# Fitting a minibinder to a charge-rimmed surface of thiamine diphosphokinase

This site on thiamine diphosphokinase from Congzhengia mixes nonpolar side chains on β-strands with acidic, basic and flexible surroundings. A binder has to cover the greasy surface without stranding polar groups that would otherwise be satisfied by water. The candidate was a 70-residue helical minibinder. All structures and effects described here came from computation and interface scoring, with no experimental measurement.

Target sequence: MNALIFAGGDFDGLPEGVCPDDFNLILAADKGYSYAERLRLVPDIFVGDLDSFFDENKIQSREIVRLRPEKDMTDTQEAIQIATRHGADSILVLGALGGRIDHTLANIQLLKFGLDRGVKVALADKDNYITLINTPVRIPRQEGRCLSLIPLTKCEHVFARGVYYPLSDAVMDLGNSLGVSNEFIQEYAEIDPGNGLMLLMVCRKK

Starting binder: GLSEEERKEELRKEFRDLSKENPEEYREFKKEEGPGSLADMFPFNSGYFSEEDLKELLRSFKEFLRRKRR

Predicted starting complex, target first:
Amino acid sequence: MNALIFAGGDFDGLPEGVCPDDFNLILAADKGYSYAERLRLVPDIFVGDLDSFFDENKIQSREIVRLRPEKDMTDTQEAIQIATRHGADSILVLGALGGRIDHTLANIQLLKFGLDRGVKVALADKDNYITLINTPVRIPRQEGRCLSLIPLTKCEHVFARGVYYPLSDAVMDLGNSLGVSNEFIQEYAEIDPGNGLMLLMVCRKK
Amino acid sequence: GLSEEERKEELRKEFRDLSKENPEEYREFKKEEGPGSLADMFPFNSGYFSEEDLKELLRSFKEFLRRKRR
């Protein structure tokens, strides 16, 4: 089951090819409700702290999850957990990139939160697609995009094929920029993160 | 003629319509194709697929549907 979450950060519209009808469950977190509303979508679930957002009577969703001000998790993290409890195994989060860099980095941490629970989570906007991998993947060549690989842990036995800067049984670790701004040179890139956790990022070229 | 972006959008729409007409078969098709396949990734980043990838995705699903009807 696929879930779509509108988070409350910066929102630049639906990424190309993303259609809400392709998702079984739509959630809105905090200000993300406004983005769904602009798209004329009625979310299945709203998640938020009603102290700083709209009057609860103006929220139109099938379910409203009111968060306590003293909670340990952000609205976006709560939305991911709720989607998981509803059976989602793949989640796309929009409105989680851009603006304050600390918020973006916090949202990237949520990729691991999902992965630890067997749920594939991706963050996207019109220019960027970001996910976390711990197993081999194949990703189609994407016109006008570069491929960046960023280790979150030490990764040994890393392979990258179909890219301009290939890797063969490589070690990637924190502290350098190895793997950033690679390019597709074949119909597919094949990426094996080896024994670690790796961000896979597909981003618009300048 | 149609621009490349217009042709790609028509292919995405055709696949989307076909998958909605055949929801059980679409679910089975995605399982057979596996993680990371064009079918698996379509809802998340099909805007990045080439025209050739979209044609192949559509062709493959149509072939799958033919097999299921036999």
């Amino acid at each position: 089951m696929n879930a779509l979450i509108f988070a409350g950060g910066d929102f630049d519209g639906l990424p190309e090819g993303v259609c809400p009808d392709d998702f079984n469950l739509i959630l809105a977190a905090d200000k993300g409700y406004s983005y769904a509303e602009r798209l004329r979508l009625v979310p299945d679930i709203f998640v938020g702290d009603l102290d700083s957002f709209f009057d609860e009577n103006k929220i139109q969703s099938r379910e409203i999850v009111r968060l306590r001000p003293e909670k340990d998790m952000t609205d976006t993290q709560e939305a991911i957990q709720i989607a998981t409890r509803h059976g989602a195994d793949s989640i796309l989060v929009l409105g989680a990139l851009g603006g304050r860099i600390d918020h973006t980095l916090a949202n990237i941490q949520l990729l691991k939160f999902g992965l630890d629970r067997g749920v594939k989570v991706a963050l996207a906007d019109k220019d960027n697609y970001i996910t976390l991998i711990n197993t081999p993947v194949r990703i189609p060549r994407q016109e006008g995009r570069c491929l960046s690989l960023i280790p979150l842990t030490k990764c040994e036995h890393v392979f990258a094929r179909g890219v301009y800067y290939p890797l063969s049984d490589a070690v990637m670790d924190l502290g350098n920029s190895l793997g950033v701004s690679n390019e597709f040179i074949q119909e597919y890139a094949e990426i094996d993160p080896g024994n670690g956790l790796m961000l896979l990022m597909v981003c618009r070229k300048k | 003629g149609l621009s490349e972006e217009e042709r790609k959008e028509e292919l995405r729409k055709e696949f989307r319509d076909l998958s909605k007409e055949n929801p059980e078969e679409y679910r089975e098709f995605k399982k057979e194709e596996g993680p990371g396949s064009l079918a698996d990734m379509f809802p998340f980043n099909s805007g990045y697929f080439s025209e050739e990838d979209l044609k192949e995705l559509l062709r493959s699903f149509k072939e799958f549907l033919r097999r299921k009807r036999r």

The starting binder had no reliably predicted binding mode. Each round mutated the best sequence so far, called the working design, and was compared with it.

## Round 1: S46D

S46D left the score essentially unchanged. It put a negative charge in the binder loop after helix 3, but neither version could be placed on the target with confidence, so no contact could be assessed. Ser46 stayed.

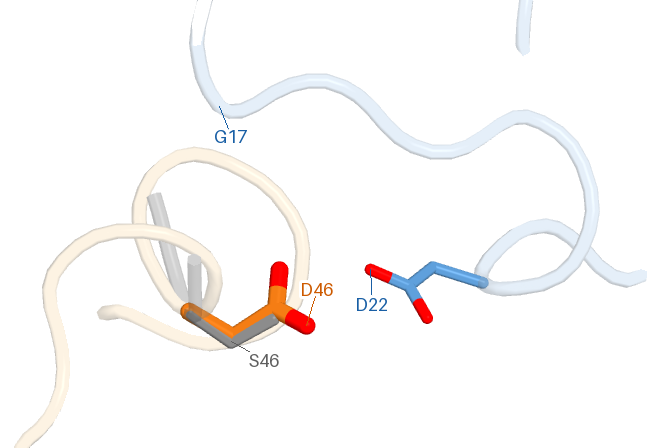
S46D near target Gly17 and Asp22, with the old binder laid onto the new pose, the old side chain in gray, the new one in orange and target residues in blue. The close-ups each come from a single predicted structure, whose polar contacts are dashed; the text counts only contacts that most of the models share.

## Round 2: F44L and G47N

The pair F44L and G47N ranked lower. One mutation removed an aromatic ring from binder helix 3, and the other replaced a flexible glycine in the following loop. The placement was uncertain before and after, leaving the decline unexplained, and both were dropped.

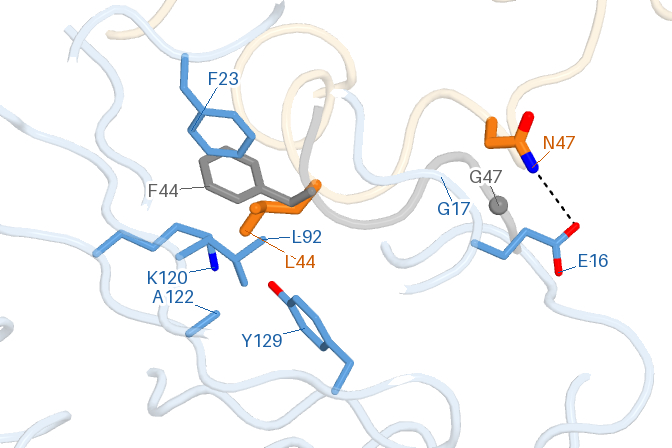
F44L and G47N with target Glu16, Gly17, Phe23, Leu92, Lys120, Ala122 and Tyr129.

## Round 3: M41F

With M41F, computed binding went up sharply. The methionine version had no dependable pose, whereas Phe41 in binder helix 3 settled against target Lys120, Val137 and Ile139. A broad, rigid ring probably suited these two branched side chains and the hydrocarbon stem of the lysine better than a flexible methionine did. This became the working design.

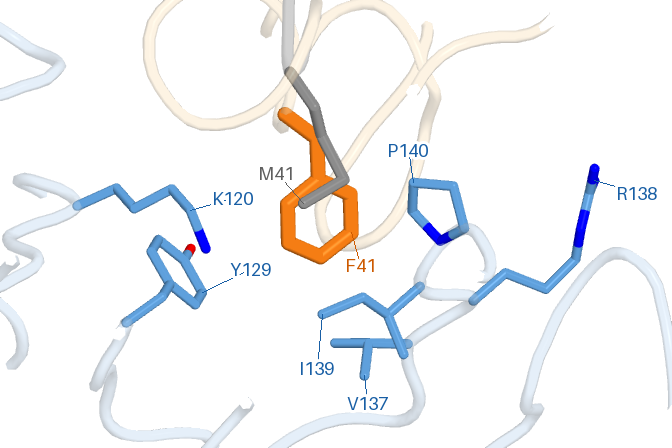
M41F with target Lys120, Tyr129, Val137, Arg138, Ile139 and Pro140.

## Round 4: F44Y

F44Y was predicted to destabilize the complex severely. Binder Phe44, one helical turn from Phe41, had nestled among target Ser90, Ile91, Leu92, Lys120, Ala122 and Tyr129. With tyrosine, the binder no longer docked convincingly. The added hydroxyl may have lacked room or a hydrogen-bond partner in this largely nonpolar pocket, and Phe44 was retained.

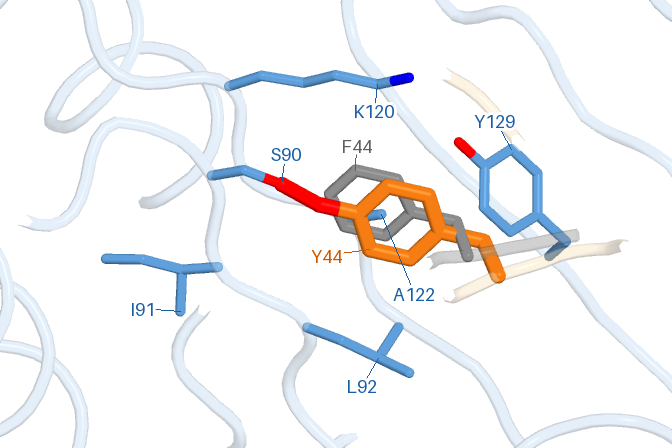
F44Y with target Ser90, Ile91, Leu92, Lys120, Ala122 and Tyr129.

## Round 5: L38A and S46T

Together, L38A and S46T were far inferior by the score. Leu38 in binder helix 3 had rested on target Tyr188, while loop residue Ser46 only grazed target Gly17 and Asp22. The mutant had no trustworthy pose. Lost nonpolar surface or a new branch in the loop could have been responsible, and neither mutation was kept.

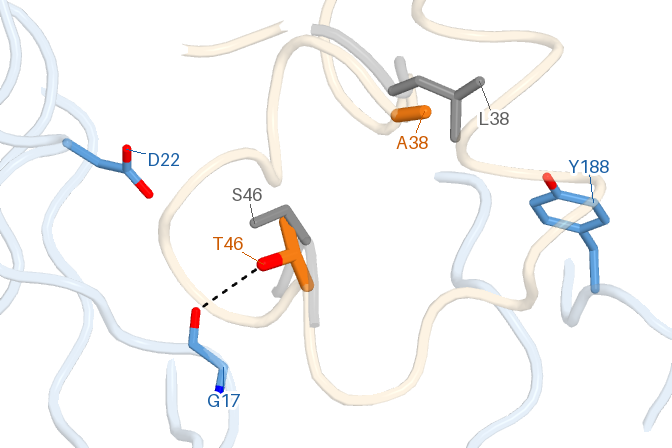
S46T and L38A with target Gly17, Asp22 and Tyr188.

## Round 6: F44V

The predicted effect of F44V was strongly negative. The binder gave up the ring that reached from target Ser90 and Leu92 across to Tyr129, and its placement became uncertain. Valine is hydrophobic, but was probably too short to fill that space. The working design stood.

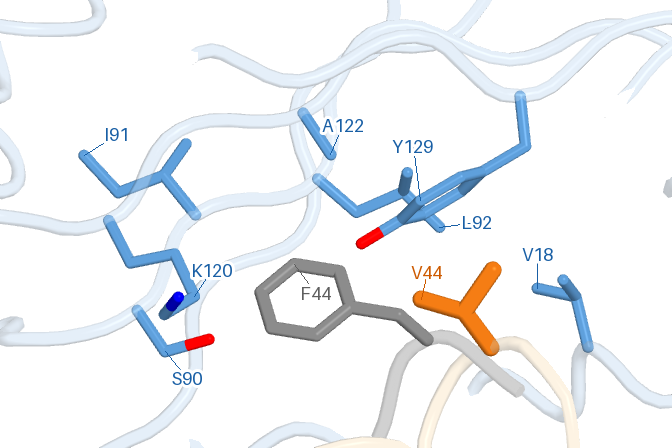
F44V with target Val18, Ser90, Ile91, Leu92, Lys120, Ala122 and Tyr129.

## Round 7: K20R and N45M

K20R with N45M was predicted to stabilize the complex. In binder helix 1, Lys20 had hydrogen-bonded to the backbone of target Asp21, and arginine, with more donor groups, also reached the backbone of Phe23. In the binder loop, Asn45 had touched only target Tyr129, while methionine extended to Ile139 and Pro140, a plausible match for its long nonpolar chain.

Binder Leu38 lost contact with target Tyr188, as did binder Phe42 with target Asp22. Both mutations entered the working design, though their shares of the gain could not be separated.

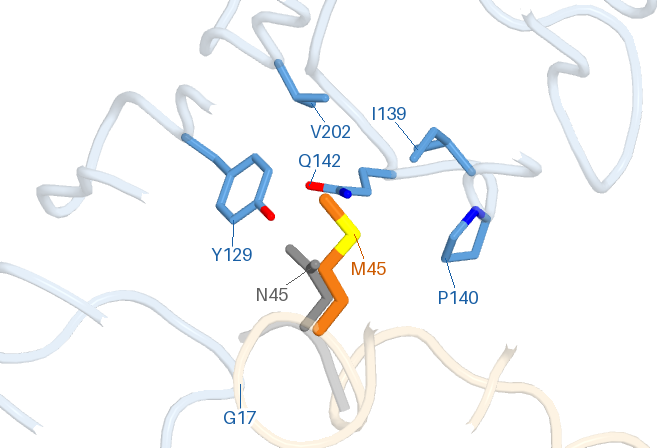
N45M with target Gly17, Tyr129, Ile139, Pro140, Gln142 and Val202.

## Round 8: F44Y and M45Y

Computed binding went down steeply with F44Y and M45Y. Binder Phe44 had filled its pocket and Met45 had covered target Tyr129, Ile139 and Pro140, but the double tyrosine mutant could not be placed reliably. F44Y alone had already done comparable harm, so this said little about tyrosine at position 45. The pair was discarded.

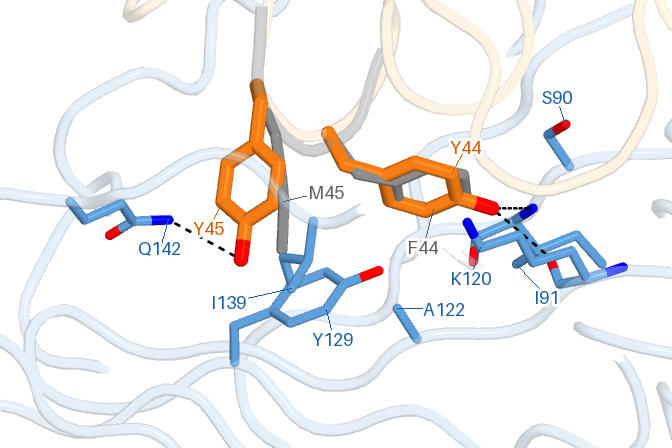
F44Y and M45Y with target Ser90, Ile91, Lys120, Ala122, Tyr129, Ile139 and Gln142.

## Round 9: F44I

F44I ranked much lower. The binder's packing around target Ile91, Leu92 and Ala122 gave way to an uncertain pose. Isoleucine is a carbon larger than valine, yet its branched shape apparently could not stand in for a flat ring either. Phe44 remained.

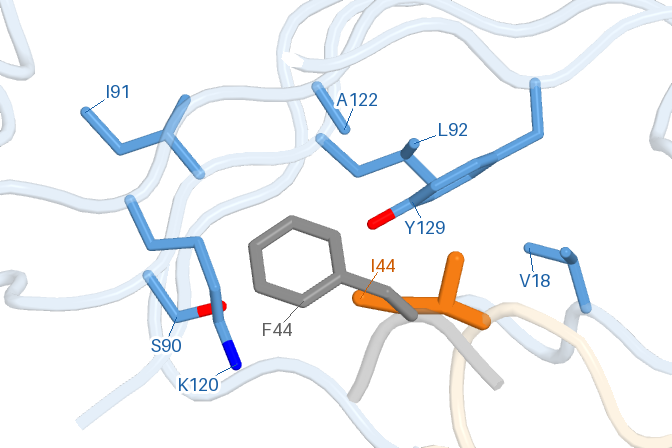
F44I with target Val18, Ser90, Ile91, Leu92, Lys120, Ala122 and Tyr129.

## Round 10: D40S and Y48F

The design carrying D40S and Y48F was superior by the score. Asp40 in binder helix 3 had formed a salt bridge with target Lys120, whereas serine merely brushed Lys120 and Ser90. In the binder loop, Phe48 kept the tyrosine's contacts with target Pro140 and Gln142 and added Glu16 and Gly17.

Elsewhere, the backbone of binder Pro35 gained a hydrogen bond to target Lys120, binder Gly36 formed a backbone-to-backbone bond with target Arg138, and binder Phe42 returned to target Asp22. Removing a charge and a hydroxyl may have allowed closer seating that outweighed the lost salt bridge. Both mutations were carried forward, with neither tested alone.

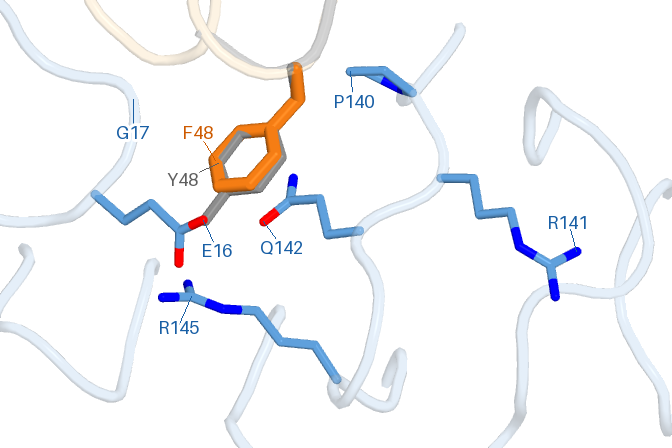
Y48F with target Glu16, Gly17, Pro140, Arg141, Gln142 and Arg145.

## Round 11: R20L

R20L made no appreciable difference to computed binding. Binder Arg20 had donated a hydrogen bond to the backbone of target Asp21, and leucine instead leaned on target Asn24. The bond was evidently replaceable, perhaps because water competed for it. Arg20 stayed in the working design.

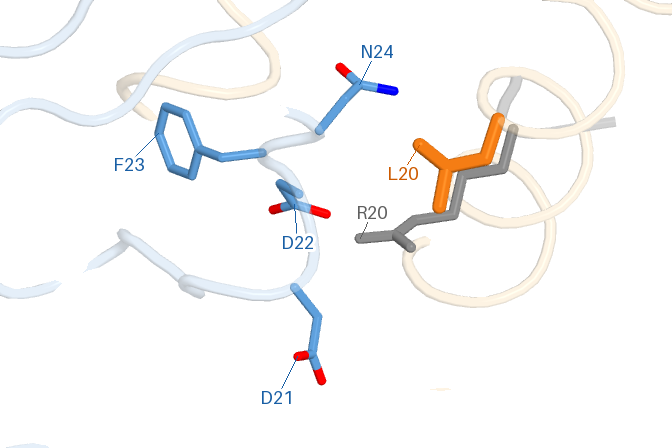
R20L with target Asp21, Asp22, Phe23 and Asn24.

## Round 12: F41Y and F44N

F41Y combined with F44N had a large negative predicted effect. Binder Tyr41 still met target Lys120, Val137 and Ile139, but lost Tyr129. Binder Asn44 hydrogen-bonded to target Ser90 and the backbone of Ile91 and touched Leu92 and Tyr129, while losing Lys120 and Ala122.

Hydrogen bonds from binder Arg27, Lys30 and Pro35 also disappeared, and binder Glu5 came near the like-charged target Glu16. The new polar bonds probably could not repay the loss of a buried ring, although the role of F41Y was not isolated. Both mutations were rejected.

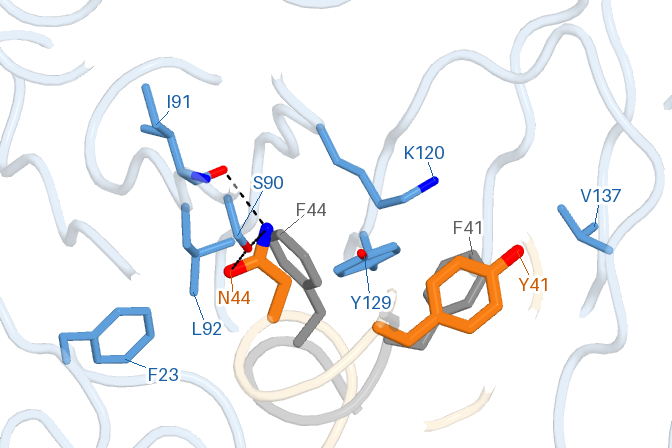
F44N and F41Y with target Phe23, Ser90, Ile91, Leu92, Lys120, Tyr129 and Val137.

## Round 13: G36V

G36V was markedly inferior by the score. Gly36, in the binder loop before helix 3, had paired its backbone with that of target Arg138, and valine only pressed against that residue. Binder Pro35, Phe48 and Asp53 lost their respective contacts with target Lys120, Pro140 and Tyr188, and binder Glu9 approached the acidic target Asp21.

New contacts with target Pro136 and Gly17 did not compensate. A side chain here probably obstructed the close approach or loop conformation that glycine allowed, and Gly36 was kept.

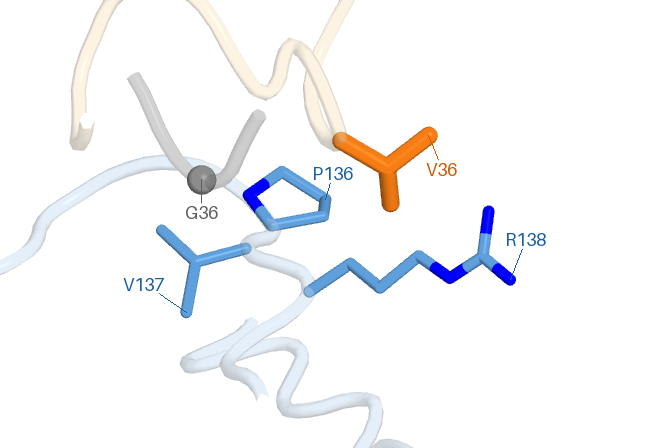
G36V with target Pro136, Val137 and Arg138, with the old binder laid onto the new pose.

## Round 14: R27D and F41R

R27D and F41R were predicted to destabilize the complex greatly. Arg27 in binder helix 2 had bonded to the backbone of target Gly87 and lain against Asp89, while binder Phe41 covered target Lys120, Tyr129, Val137 and Ile139. No credible pose remained. Aspartate near Asp89, or arginine on a nonpolar patch beside Lys120, could each have introduced repulsion. Neither was adopted.

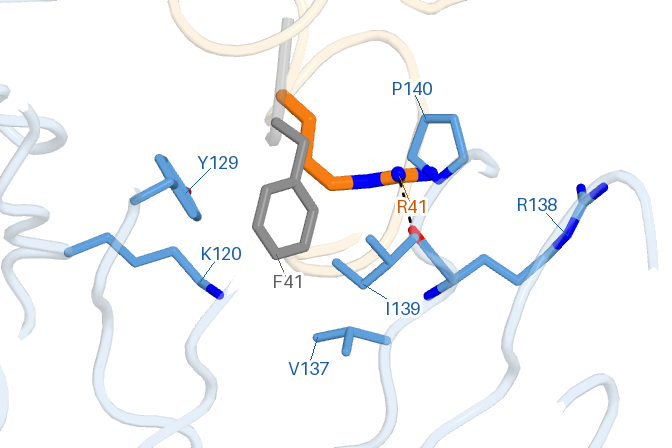
F41R with target Lys120, Tyr129, Val137, Arg138, Ile139 and Pro140.

## Round 15: F44L

On its own, F44L ranked far lower. Binder Phe44 had spanned the pocket between target Ser90 and Tyr129, and with leucine the binding mode became doubtful. As with valine and isoleucine, hydrophobicity apparently could not replace the ring's size and shape. The working design was unchanged.

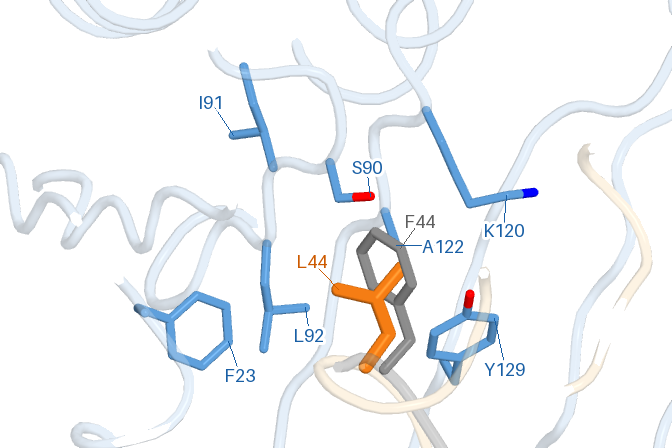
F44L with target Phe23, Ser90, Ile91, Leu92, Lys120, Ala122 and Tyr129.

## Round 16: D53L

Computed binding went up with D53L. Asp53 in binder helix 4 had touched and hydrogen-bonded to target Tyr188. Leucine gave up the bond but packed against both Tyr188 and Pro140, whose rings probably favored a nonpolar neighbor over a carboxylate.

Binder Leu38 and Phe41 gained contact with target Arg138, and binder Ser46 formed a backbone bond with target Gly17, while binder Phe48 left target Pro140. Leu53 joined the working design.

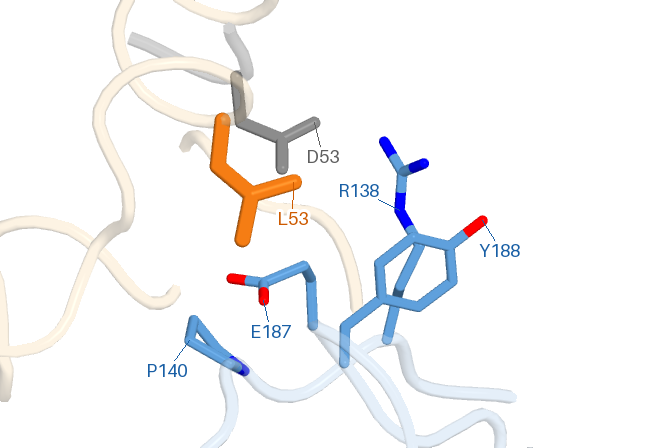
D53L with target Arg138, Pro140, Glu187 and Tyr188.

## Round 17: P35N and G36S

The predicted effect of P35N with G36S was negative. Binder Pro35 and Gly36 had used their backbones to bond with target Lys120 and Arg138, respectively. Asn35 made no lasting contact and Ser36 only skimmed target Pro136, though binder Phe41 gained target Leu200. The result fitted a preference for glycine at position 36, but losing the rigid proline may also have mattered. The pair was set aside.

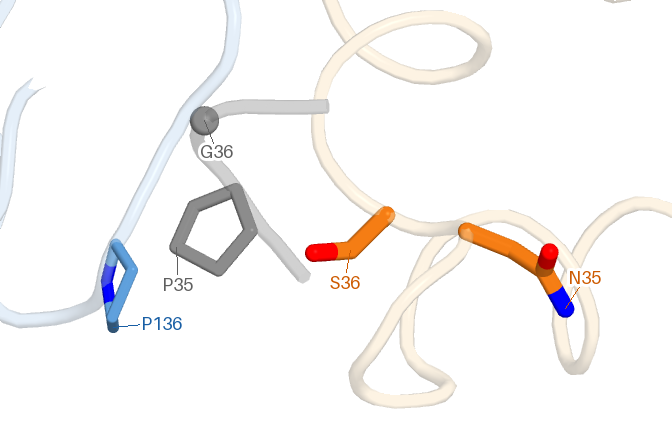
G36S and P35N with target Pro136, with the old binder laid onto the new pose.

## The resulting design

The best design came from round 16 and carried K20R, D40S, M41F, N45M, Y48F and D53L. It was far superior to the start by the score, and its interface was predicted with confidence.

Final binder: GLSEEERKEELRKEFRDLSRENPEEYREFKKEEGPGSLASFFPFMSGFFSEELLKELLRSFKEFLRRKRR

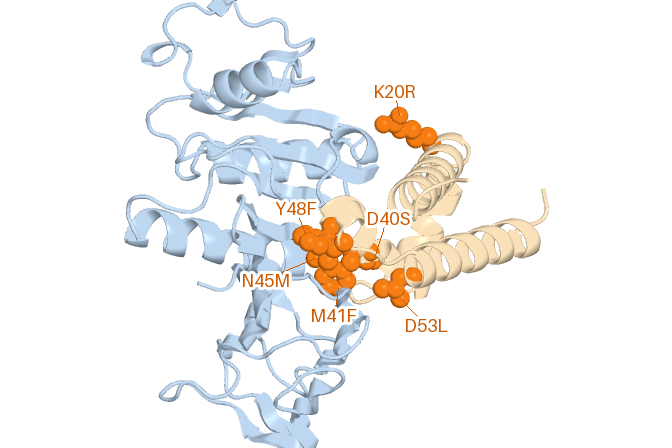
The whole final complex, with the target in pale blue, the binder in pale orange and the side chains that differ from the start as orange spheres.

## What this target wants from a binder

The predictions favored two phenylalanines on binder helix 3. Phe44 occupied the pocket around target Leu92, Ala122 and Tyr129, and every design that replaced it ranked lower. Phe41, which brought the one large gain, ended against target Lys120, Tyr129, Val137 and Arg138.

Around this core, the predictions favored nonpolar side chains, most clearly binder Leu53 against target Pro140 and Tyr188. Binder Met45 and Phe48, like the small neutral Ser40, had support only from paired mutations. The binder's Pro35 and Gly36 loop supplied backbone hydrogen bonds, with glycine apparently needed for the fit.

At the rim, binder position 20 accepted arginine or leucine. Binder Arg16 and Lys30 formed salt bridges with target Asp22 and Asp89, and binder Glu56 with target Arg138, but these were never tested. Neither was the possible repulsion between binder Glu52 and target Glu187.

The predictions argued against aliphatic or polar replacements for binder Phe44, even tyrosine, and against a side chain at position 36. More tentatively, they disfavored placing like charges together or trading buried nonpolar contact for extra hydrogen bonds.